The binder covered a stretch of β-strands and adjoining loops on the mitochondrial single-stranded DNA-binding protein of Nematostella vectensis. This surface mixed exposed aromatic rings with small hydroxyl side chains and several arginines.

Target sequence: MGCLLIPLMETLGYCCYLARESNLGVVTKEDRLEDVSRKSFETGLNSVQLIGYTGADPQSFGTDSHSGTRLSLATTSYYRTKDDKLHSKTSWHNISIFKPSLQEKVNLHVRRGSRLFVQGSLDYTSYVDQDGQKKYSTSIIPNDIIILNSRPSPEEEEDF

The binder was a nanobody (VHH) of 121 residues, starting from this sequence: QVQLVESGGGLVQPGGSLRLSCAASGIDIRYDPVGWYRQAPGKQRELVARSAFGASPVYADSVKGRFTISRDNDKSTVYLQMNSLKPEDTAVYYCNIDGVDPDTFEPKESWGQGTQVTVSS

Backbone model:
Amino acid sequence: MGCLLIPLMETLGYCCYLARESNLGVVTKEDRLEDVSRKSFETGLNSVQLIGYTGADPQSFGTDSHSGTRLSLATTSYYRTKDDKLHSKTSWHNISIFKPSLQEKVNLHVRRGSRLFVQGSLDYTSYVDQDGQKKYSTSIIPNDIIILNSRPSPEEEEDF
Amino acid sequence: QVQLVESGGGLVQPGGSLRLSCAASGIDIRYDPVGWYRQAPGKQRELVARSAFGASPVYADSVKGRFTISRDNDKSTVYLQMNSLKPEDTAVYYCNIDGVDPDTFEPKESWGQGTQVTVSS
């Protein structure tokens, strides 16, 4: 039954459970699976998912030939040190949007304080500033952005 | 340059109450994470209370149930209501606002100079 999925024949967690069977069809199938697996991971995996709040209104940037829209998204975490003291850290994530349809969606519907789900990839850039110093920048390039609230009025019940 | 100005500190007897204010003139704090920290003599600064937009406030265990953080966005002011004060609450209290520069999107953390709270027994 679909033992094209042999003991590890699942649509996802494919086994490369290629326990050495003496016979050879397993080897053949194993070779095909390895080929697909190798091909699938040659570019690597770069995936980020964030849920947070915007810290400013969207801002356009770039040139006519390479324009984009920028957001800053906050996530906050809390942790305790060994002395049981509470600490808080807010991280501001730079989001650089280049897909035209996402730019339009964001510019029309996203404002400071919007709650977003962002799915995309990390992008690392270096440059030399006016003083000759090398600087580094990290940004997230979204594939999708989902607006999780319509920014209801403060009088309304708000669950996110 | 934005400055934060704390006020409302002072000398109070145990069991008393104080309300600290933090005026954030010149900035809109509606959506920024805000917080109160304190530092007793010879100790490191510690978080007392923090409020992030869209989330319930978080408090240090030592102040839960006694302290309440709030804000008035129209006045750009953050408050800390302190009830049932104890000598252990004696410290310099600092307000903190985390935001981003709207032009560069760089994180912009602001701190006040602090206000002294003394609870004498």

Numbering is sequential along each chain and follows no antibody scheme. All structures and outcomes here are a model's predictions, and real binding may differ.

In the starting complex, the binder's CDR1 gathered around target Arg112, its CDR2 reached target Tyr53 and Tyr78, and its CDR3 lay over target Trp92 and the strand from Arg70 to Ser72. The framework added contacts with target Arg80, Lys85 and Leu86. Every mutation was made in the binder, and each variant was compared with the incumbent, the best design up to that point.

## Variant 1: positions 28 and 54

Aspartate 28 to glutamine, together with glycine 54 to phenylalanine, weakened predicted binding. In CDR1, Asp28 had made a salt bridge and a backbone hydrogen bond with target Arg112, while Gly54 in CDR2 had only grazed target Tyr53. The variant could not be placed reliably on the target, and either the lost charge or the added bulk could have been responsible.

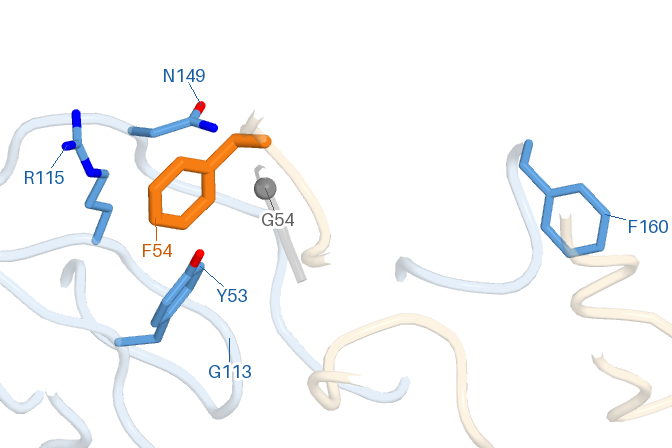
Glycine 54 to phenylalanine near target Tyr53, Gly113 and Arg115, with the old residue in gray, the new one in orange and the target's residues in blue. Each close-up shows one of several predicted models, with close polar atoms joined by dashes; a bond that most other predictions lack is treated as absent in the text.

## Variant 2: position 28

Aspartate 28 to threonine, alone, ranked lower than the incumbent. The binding geometry was uncertain, but neutral threonine cannot form a salt bridge with target Arg112, which suggested that the carboxylate was useful.

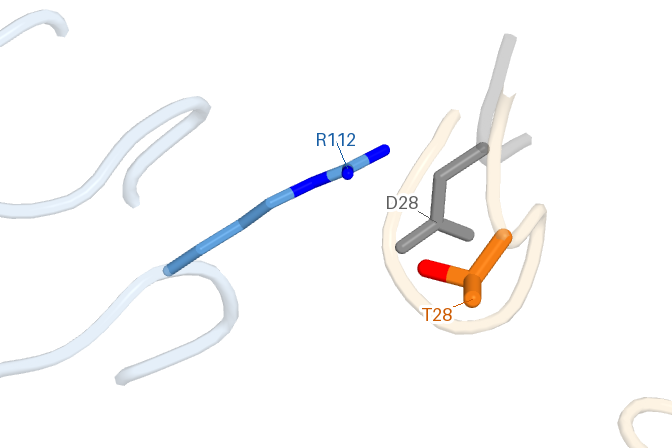
Aspartate 28 to threonine beside target Arg112.

## Variant 3: position 107

Proline 107 to lysine gave a far poorer predicted binder. This CDR3 proline had rested against target Trp92, and no dependable placement emerged for the lysine. Proline offers an aromatic ring a compact nonpolar surface and also restrains its own backbone. A flexible, charged side chain probably gave up both advantages.

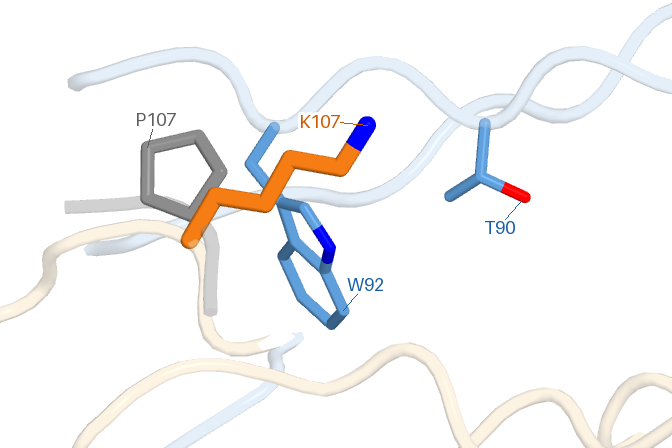
Proline 107 to lysine, with target Thr90 and Trp92.

## Variant 4: position 53

Phenylalanine 53 to valine left predicted binding about the same and was not kept. The CDR2 phenylalanine had touched target Tyr53 and Gly113, whereas valine reached only the tyrosine. The contact with the glycine appeared to be worth little.

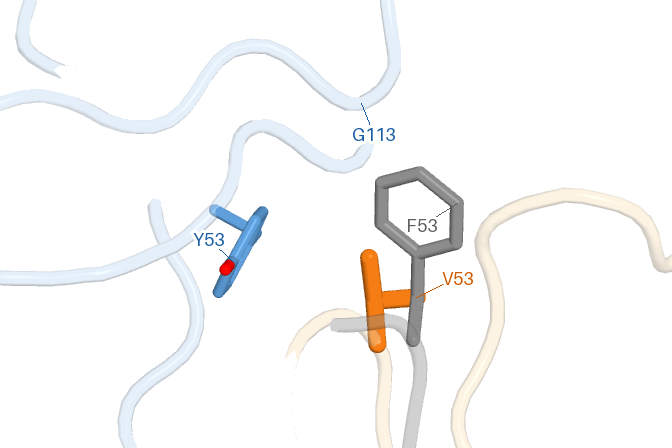
Phenylalanine 53 to valine, with target Tyr53 and Gly113.

## Variant 5: positions 28 and 105

Combining aspartate 28 to threonine with phenylalanine 105 to glycine was predicted to destabilize the complex greatly. In CDR3, Phe105 had lain across target Ala56, Gln59, Arg70, Leu71 and Ser72, and the variant's own contacts could not be read with confidence. The drop exceeded that for the threonine alone, pointing to an added cost from glycine, which has no side chain to cover this patch and may have loosened the loop.

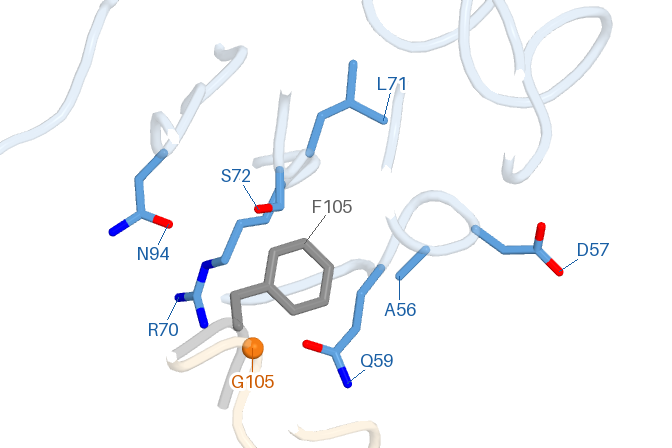
Phenylalanine 105 to glycine, overlaid on the incumbent's pose, near target Ala56, Gln59, Arg70, Leu71 and Ser72.

## Variant 6: position 98

With aspartate 98 to isoleucine, predicted binding was weaker. Asp98 in CDR3 had made only marginal contact with target Thr90 and Trp92, and the variant had no well-defined position on the target. The contacts did not explain the loss.

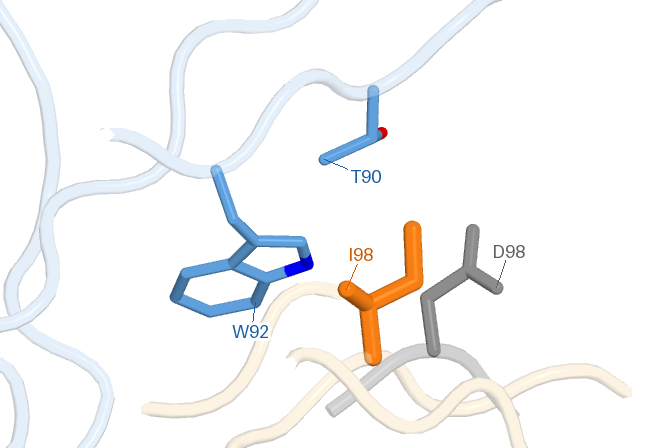
Aspartate 98 to isoleucine near target Thr90 and Trp92.

## Variant 7: position 29

Isoleucine 29 to glutamine ranked about level with the incumbent, which stayed in place. The CDR1 isoleucine had brushed target Arg112, and glutamine found no consistent partner. Binder Val100 also lost its contact with target Ser72, at no evident cost.

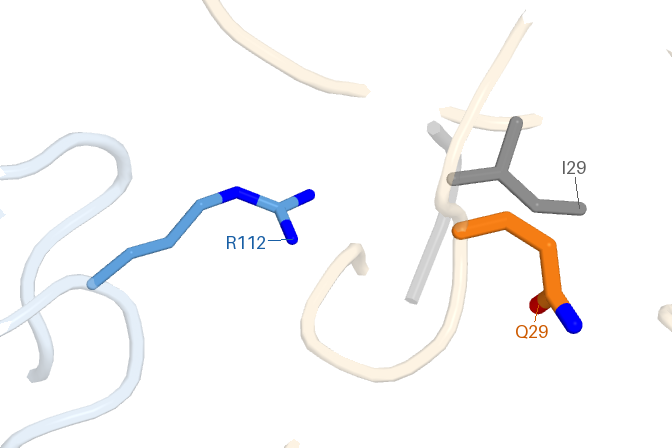
Isoleucine 29 to glutamine near target Arg112.

## Variant 8: position 28

Aspartate 28 to tryptophan made predicted binding much weaker. No trustworthy arrangement of the complex was obtained. Like threonine, tryptophan removed the charge that had paired with target Arg112, and its larger penalty may have come from crowding a bulky ring into that polar site.

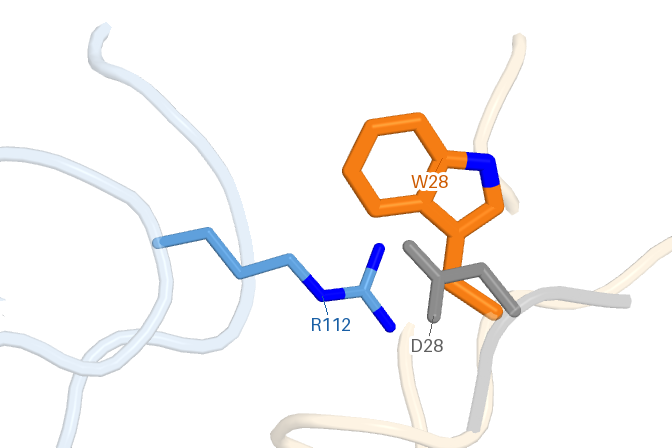
Aspartate 28 to tryptophan beside target Arg112.

## Variant 9: positions 31 and 105

Tyrosine 31 to alanine plus phenylalanine 105 to tyrosine produced a poorer predicted binder. Tyr31 in CDR1 had leaned on target Arg112 and Gly113. Alanine removed that ring, while tyrosine at 105 added a hydroxyl to a side chain already in close contact with the target. The new geometry was unreliable, and the two effects could not be separated.

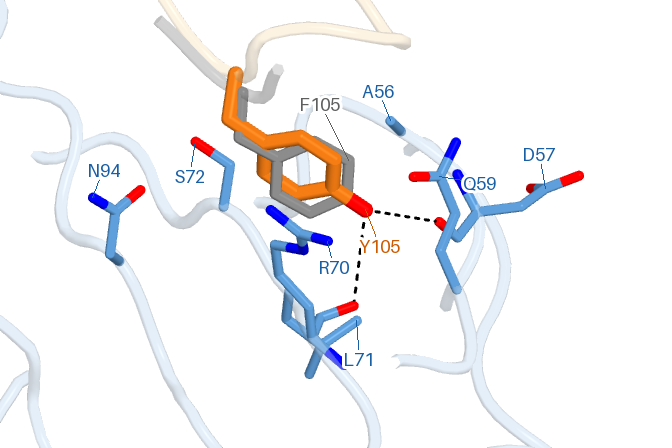
Phenylalanine 105 to tyrosine near target Ala56, Gln59, Arg70, Leu71 and Ser72.

## Variant 10: position 53

Phenylalanine 53 to serine made no appreciable difference to the ranking and was not carried forward. Serine still met target Tyr53 but not Gly113, and binder Asp98 gained a hydrogen bond to target Thr90. Taken with the valine result, this suggested that position 53 did not need an aromatic ring.

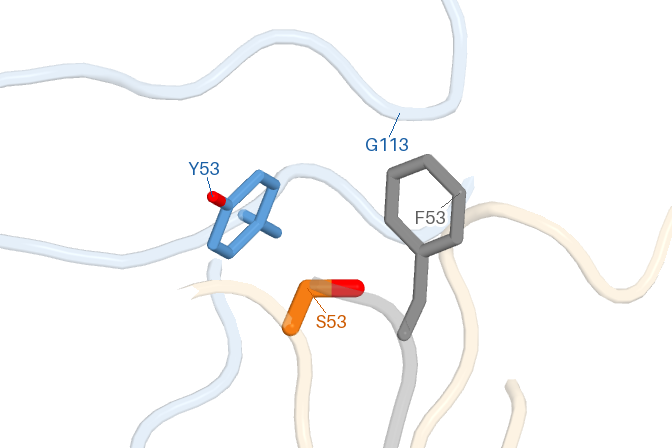
Phenylalanine 53 to serine, with target Tyr53 and Gly113.

## Variant 11: position 107

Proline 107 to isoleucine ranked far lower. The proline's fit against target Trp92 again gave way to an uncertain complex. Since a nonpolar replacement also fared badly, proline's ring shape or backbone restraint seemed to matter more than hydrophobicity alone.

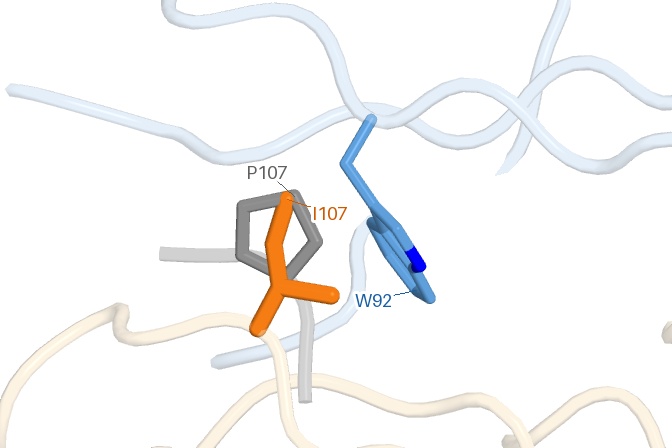
Proline 107 to isoleucine beside target Trp92.

## Variant 12: positions 33 and 105

Proline 33 to asparagine with phenylalanine 105 to leucine strengthened predicted binding, and this variant became the incumbent. Pro33 in CDR1 had only skimmed target Thr90 and Trp92, whereas asparagine hydrogen-bonded to the threonine. Leu105 kept the contacts with target Gln59, Arg70 and Leu71 but gave up Ala56 and Ser72.

Elsewhere, binder Leu47 reached target His87, binder Ala52 met target Thr76, and binder Pro102 formed a backbone hydrogen bond with target Gln59. Binder Val100 lost touch with target Ser72. The new polar contact and a smaller side chain in CDR3 may have let the nanobody settle more favorably, but neither mutation was tested alone.

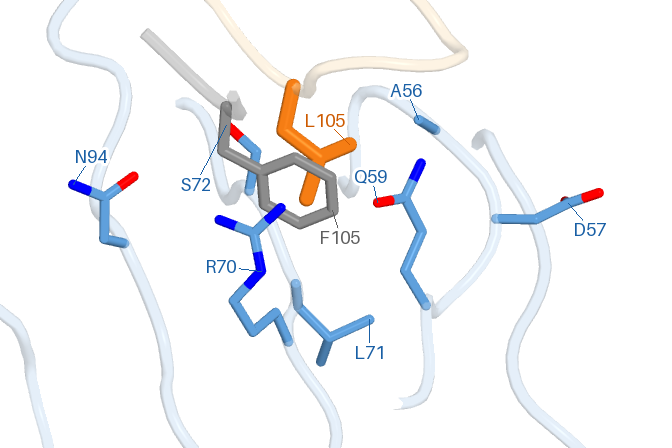
Phenylalanine 105 to leucine near target Ala56, Gln59, Arg70, Leu71 and Ser72.

## Variant 13: positions 30 and 31

Arginine 30 to glycine and tyrosine 31 to histidine were together predicted to destabilize the complex. Position 30 had no lasting contact with the target before or after. In the incumbent, Tyr31 lay against target Arg112, Gly113 and Arg151 and hydrogen-bonded to the last of these. The shorter histidine retained only Arg112 and Gly113. Losing target Arg151 was a plausible cause, although glycine could also have made CDR1 more flexible.

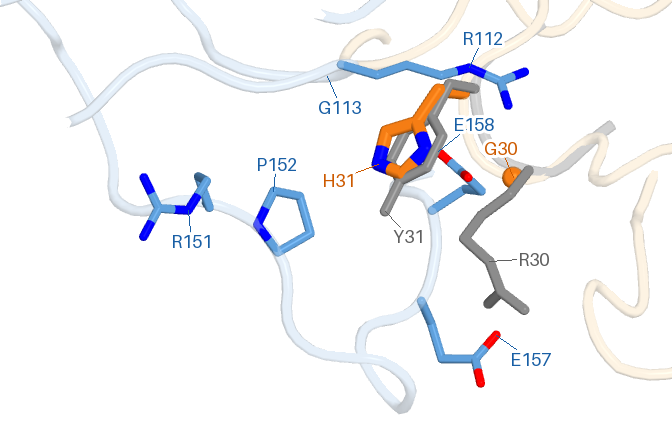
Tyrosine 31 to histidine and arginine 30 to glycine, with target Arg112, Gly113 and Arg151.

## Variant 14: position 107

Proline 107 to lysine, now made alongside Asn33 and Leu105, again gave a much poorer predicted binder. Proline had still been seated on target Trp92, and the lysine variant could not be positioned with confidence. The other mutations had apparently not relieved the dependence on this proline.

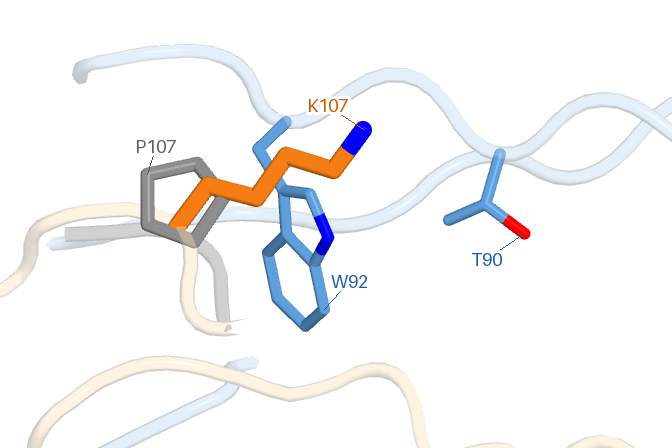
Proline 107 to lysine near target Thr90 and Trp92.

## Variant 15: position 55

Alanine 55 to leucine ranked higher and was carried forward in a new incumbent. The CDR2 alanine had made no consistent contact, but leucine reached target Thr76. The longer nonpolar side chain probably helped by covering strand surface that alanine was too short to reach.

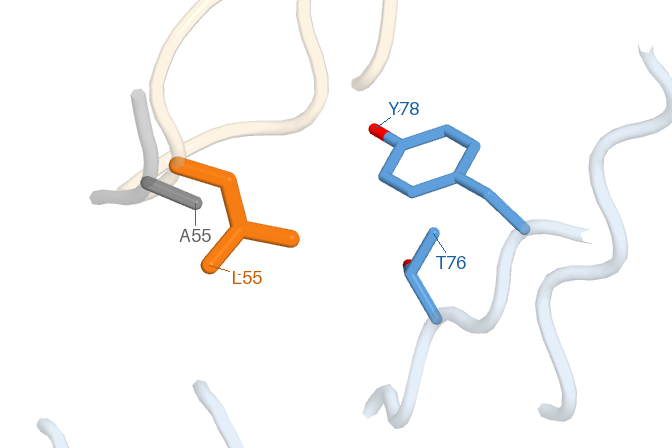
Alanine 55 to leucine, with target Thr76 and Tyr78.

## Variant 16: position 98

On this incumbent, aspartate 98 to isoleucine made predicted binding far weaker. Asp98 had by now acquired a hydrogen bond to target Trp92, which isoleucine replaced with a nonpolar contact. Binder Arg50 lost its hydrogen bond to target Thr90, while that of binder Asn33, absent in the incumbent, returned. Isoleucine had now fared poorly in two backgrounds, suggesting a need for a polar, perhaps acidic, side chain.

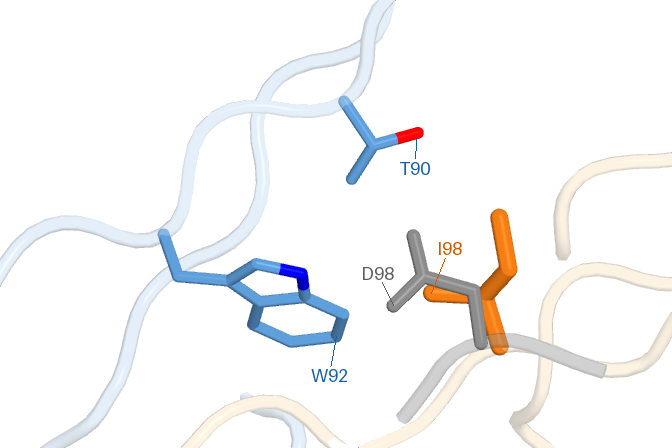
Aspartate 98 to isoleucine, with target Thr90 and Trp92.

## Variant 17: position 98

Aspartate 98 to glutamate was predicted to stabilize the complex, and the variant became the incumbent. Glutamate preserved the hydrogen bond to target Trp92 and also lay against its ring. Its extra methylene apparently supplied packing without the loss of the carboxylate that isoleucine had entailed.

Binder Asn33 regained its hydrogen bond to target Thr90, and binder Leu55 extended to target Tyr78. Binder Arg50 lost its hydrogen bonds to target Ser88 and Thr90, resting against the serine instead.

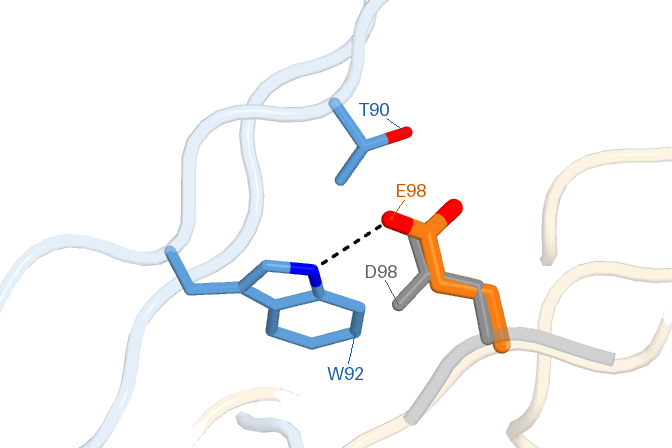
Aspartate 98 to glutamate, with target Thr90 and Trp92.

## Variant 18: position 103

After aspartate 103 to asparagine, predicted binding was essentially unchanged, and the incumbent was retained. The CDR3 aspartate had made glancing contact with target Gln59, and asparagine was similarly peripheral to target Gln59 and Arg70. The charge here seemed to contribute little.

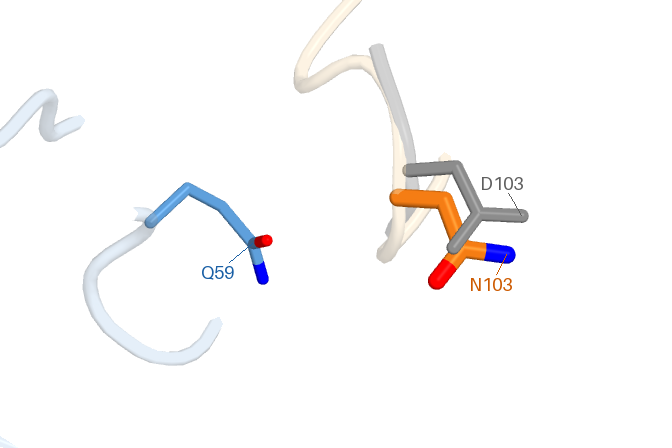
Aspartate 103 to asparagine near target Gln59.

## The final design

The best design was variant 17, which ranked far higher than the start and had a confidently predicted interface. It carried proline 33 to asparagine, alanine 55 to leucine, aspartate 98 to glutamate and phenylalanine 105 to leucine.

Final sequence: QVQLVESGGGLVQPGGSLRLSCAASGIDIRYDNVGWYRQAPGKQRELVARSAFGLSPVYADSVKGRFTISRDNDKSTVYLQMNSLKPEDTAVYYCNIEGVDPDTLEPKESWGQGTQVTVSS

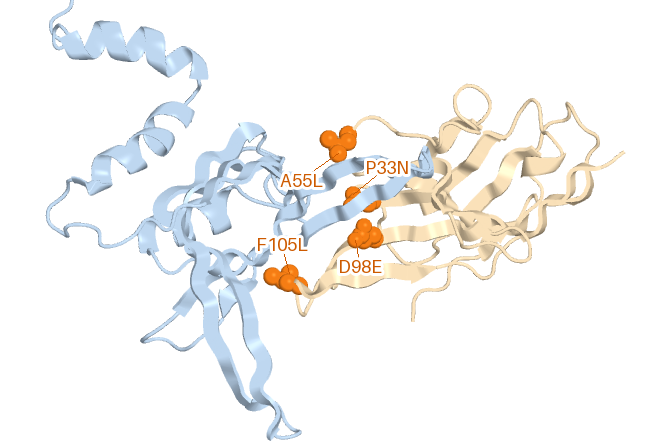
The whole final complex, with the target in pale blue, the binder in pale orange and the side chains that differ from the start as orange spheres.

## What the predictions favored

The clearest preferences centered on target Trp92, which binder Glu98, Val100 and Pro107 surrounded. The predictions favored proline at 107 and a carboxylate at 98 long enough both to hydrogen-bond and to pack. Around target Arg112, they favored aspartate at binder position 28, although in the final model it kept only its backbone hydrogen bond and binder Asp32 supplied the salt bridge. Binder Tyr31 linked this site to target Arg151 and appeared worth keeping, though it was never mutated alone.

A leucine at binder position 55 suited target Thr76 and Tyr78. Binder Asn33, facing target Thr90, and binder Leu105, over target Gln59, Arg70 and Leu71, were favored as a pair. The framework contacts, including binder Leu47 on target Leu86 and binder Asp61 with target Arg80, went untested, while binder positions 29, 53 and 103 tolerated the substitutions tried.

The predictions argued against replacing binder Pro107, putting a nonpolar side chain such as isoleucine at 98, stripping the side chain from 105, or placing a neutral residue, especially a bulky one, at 28.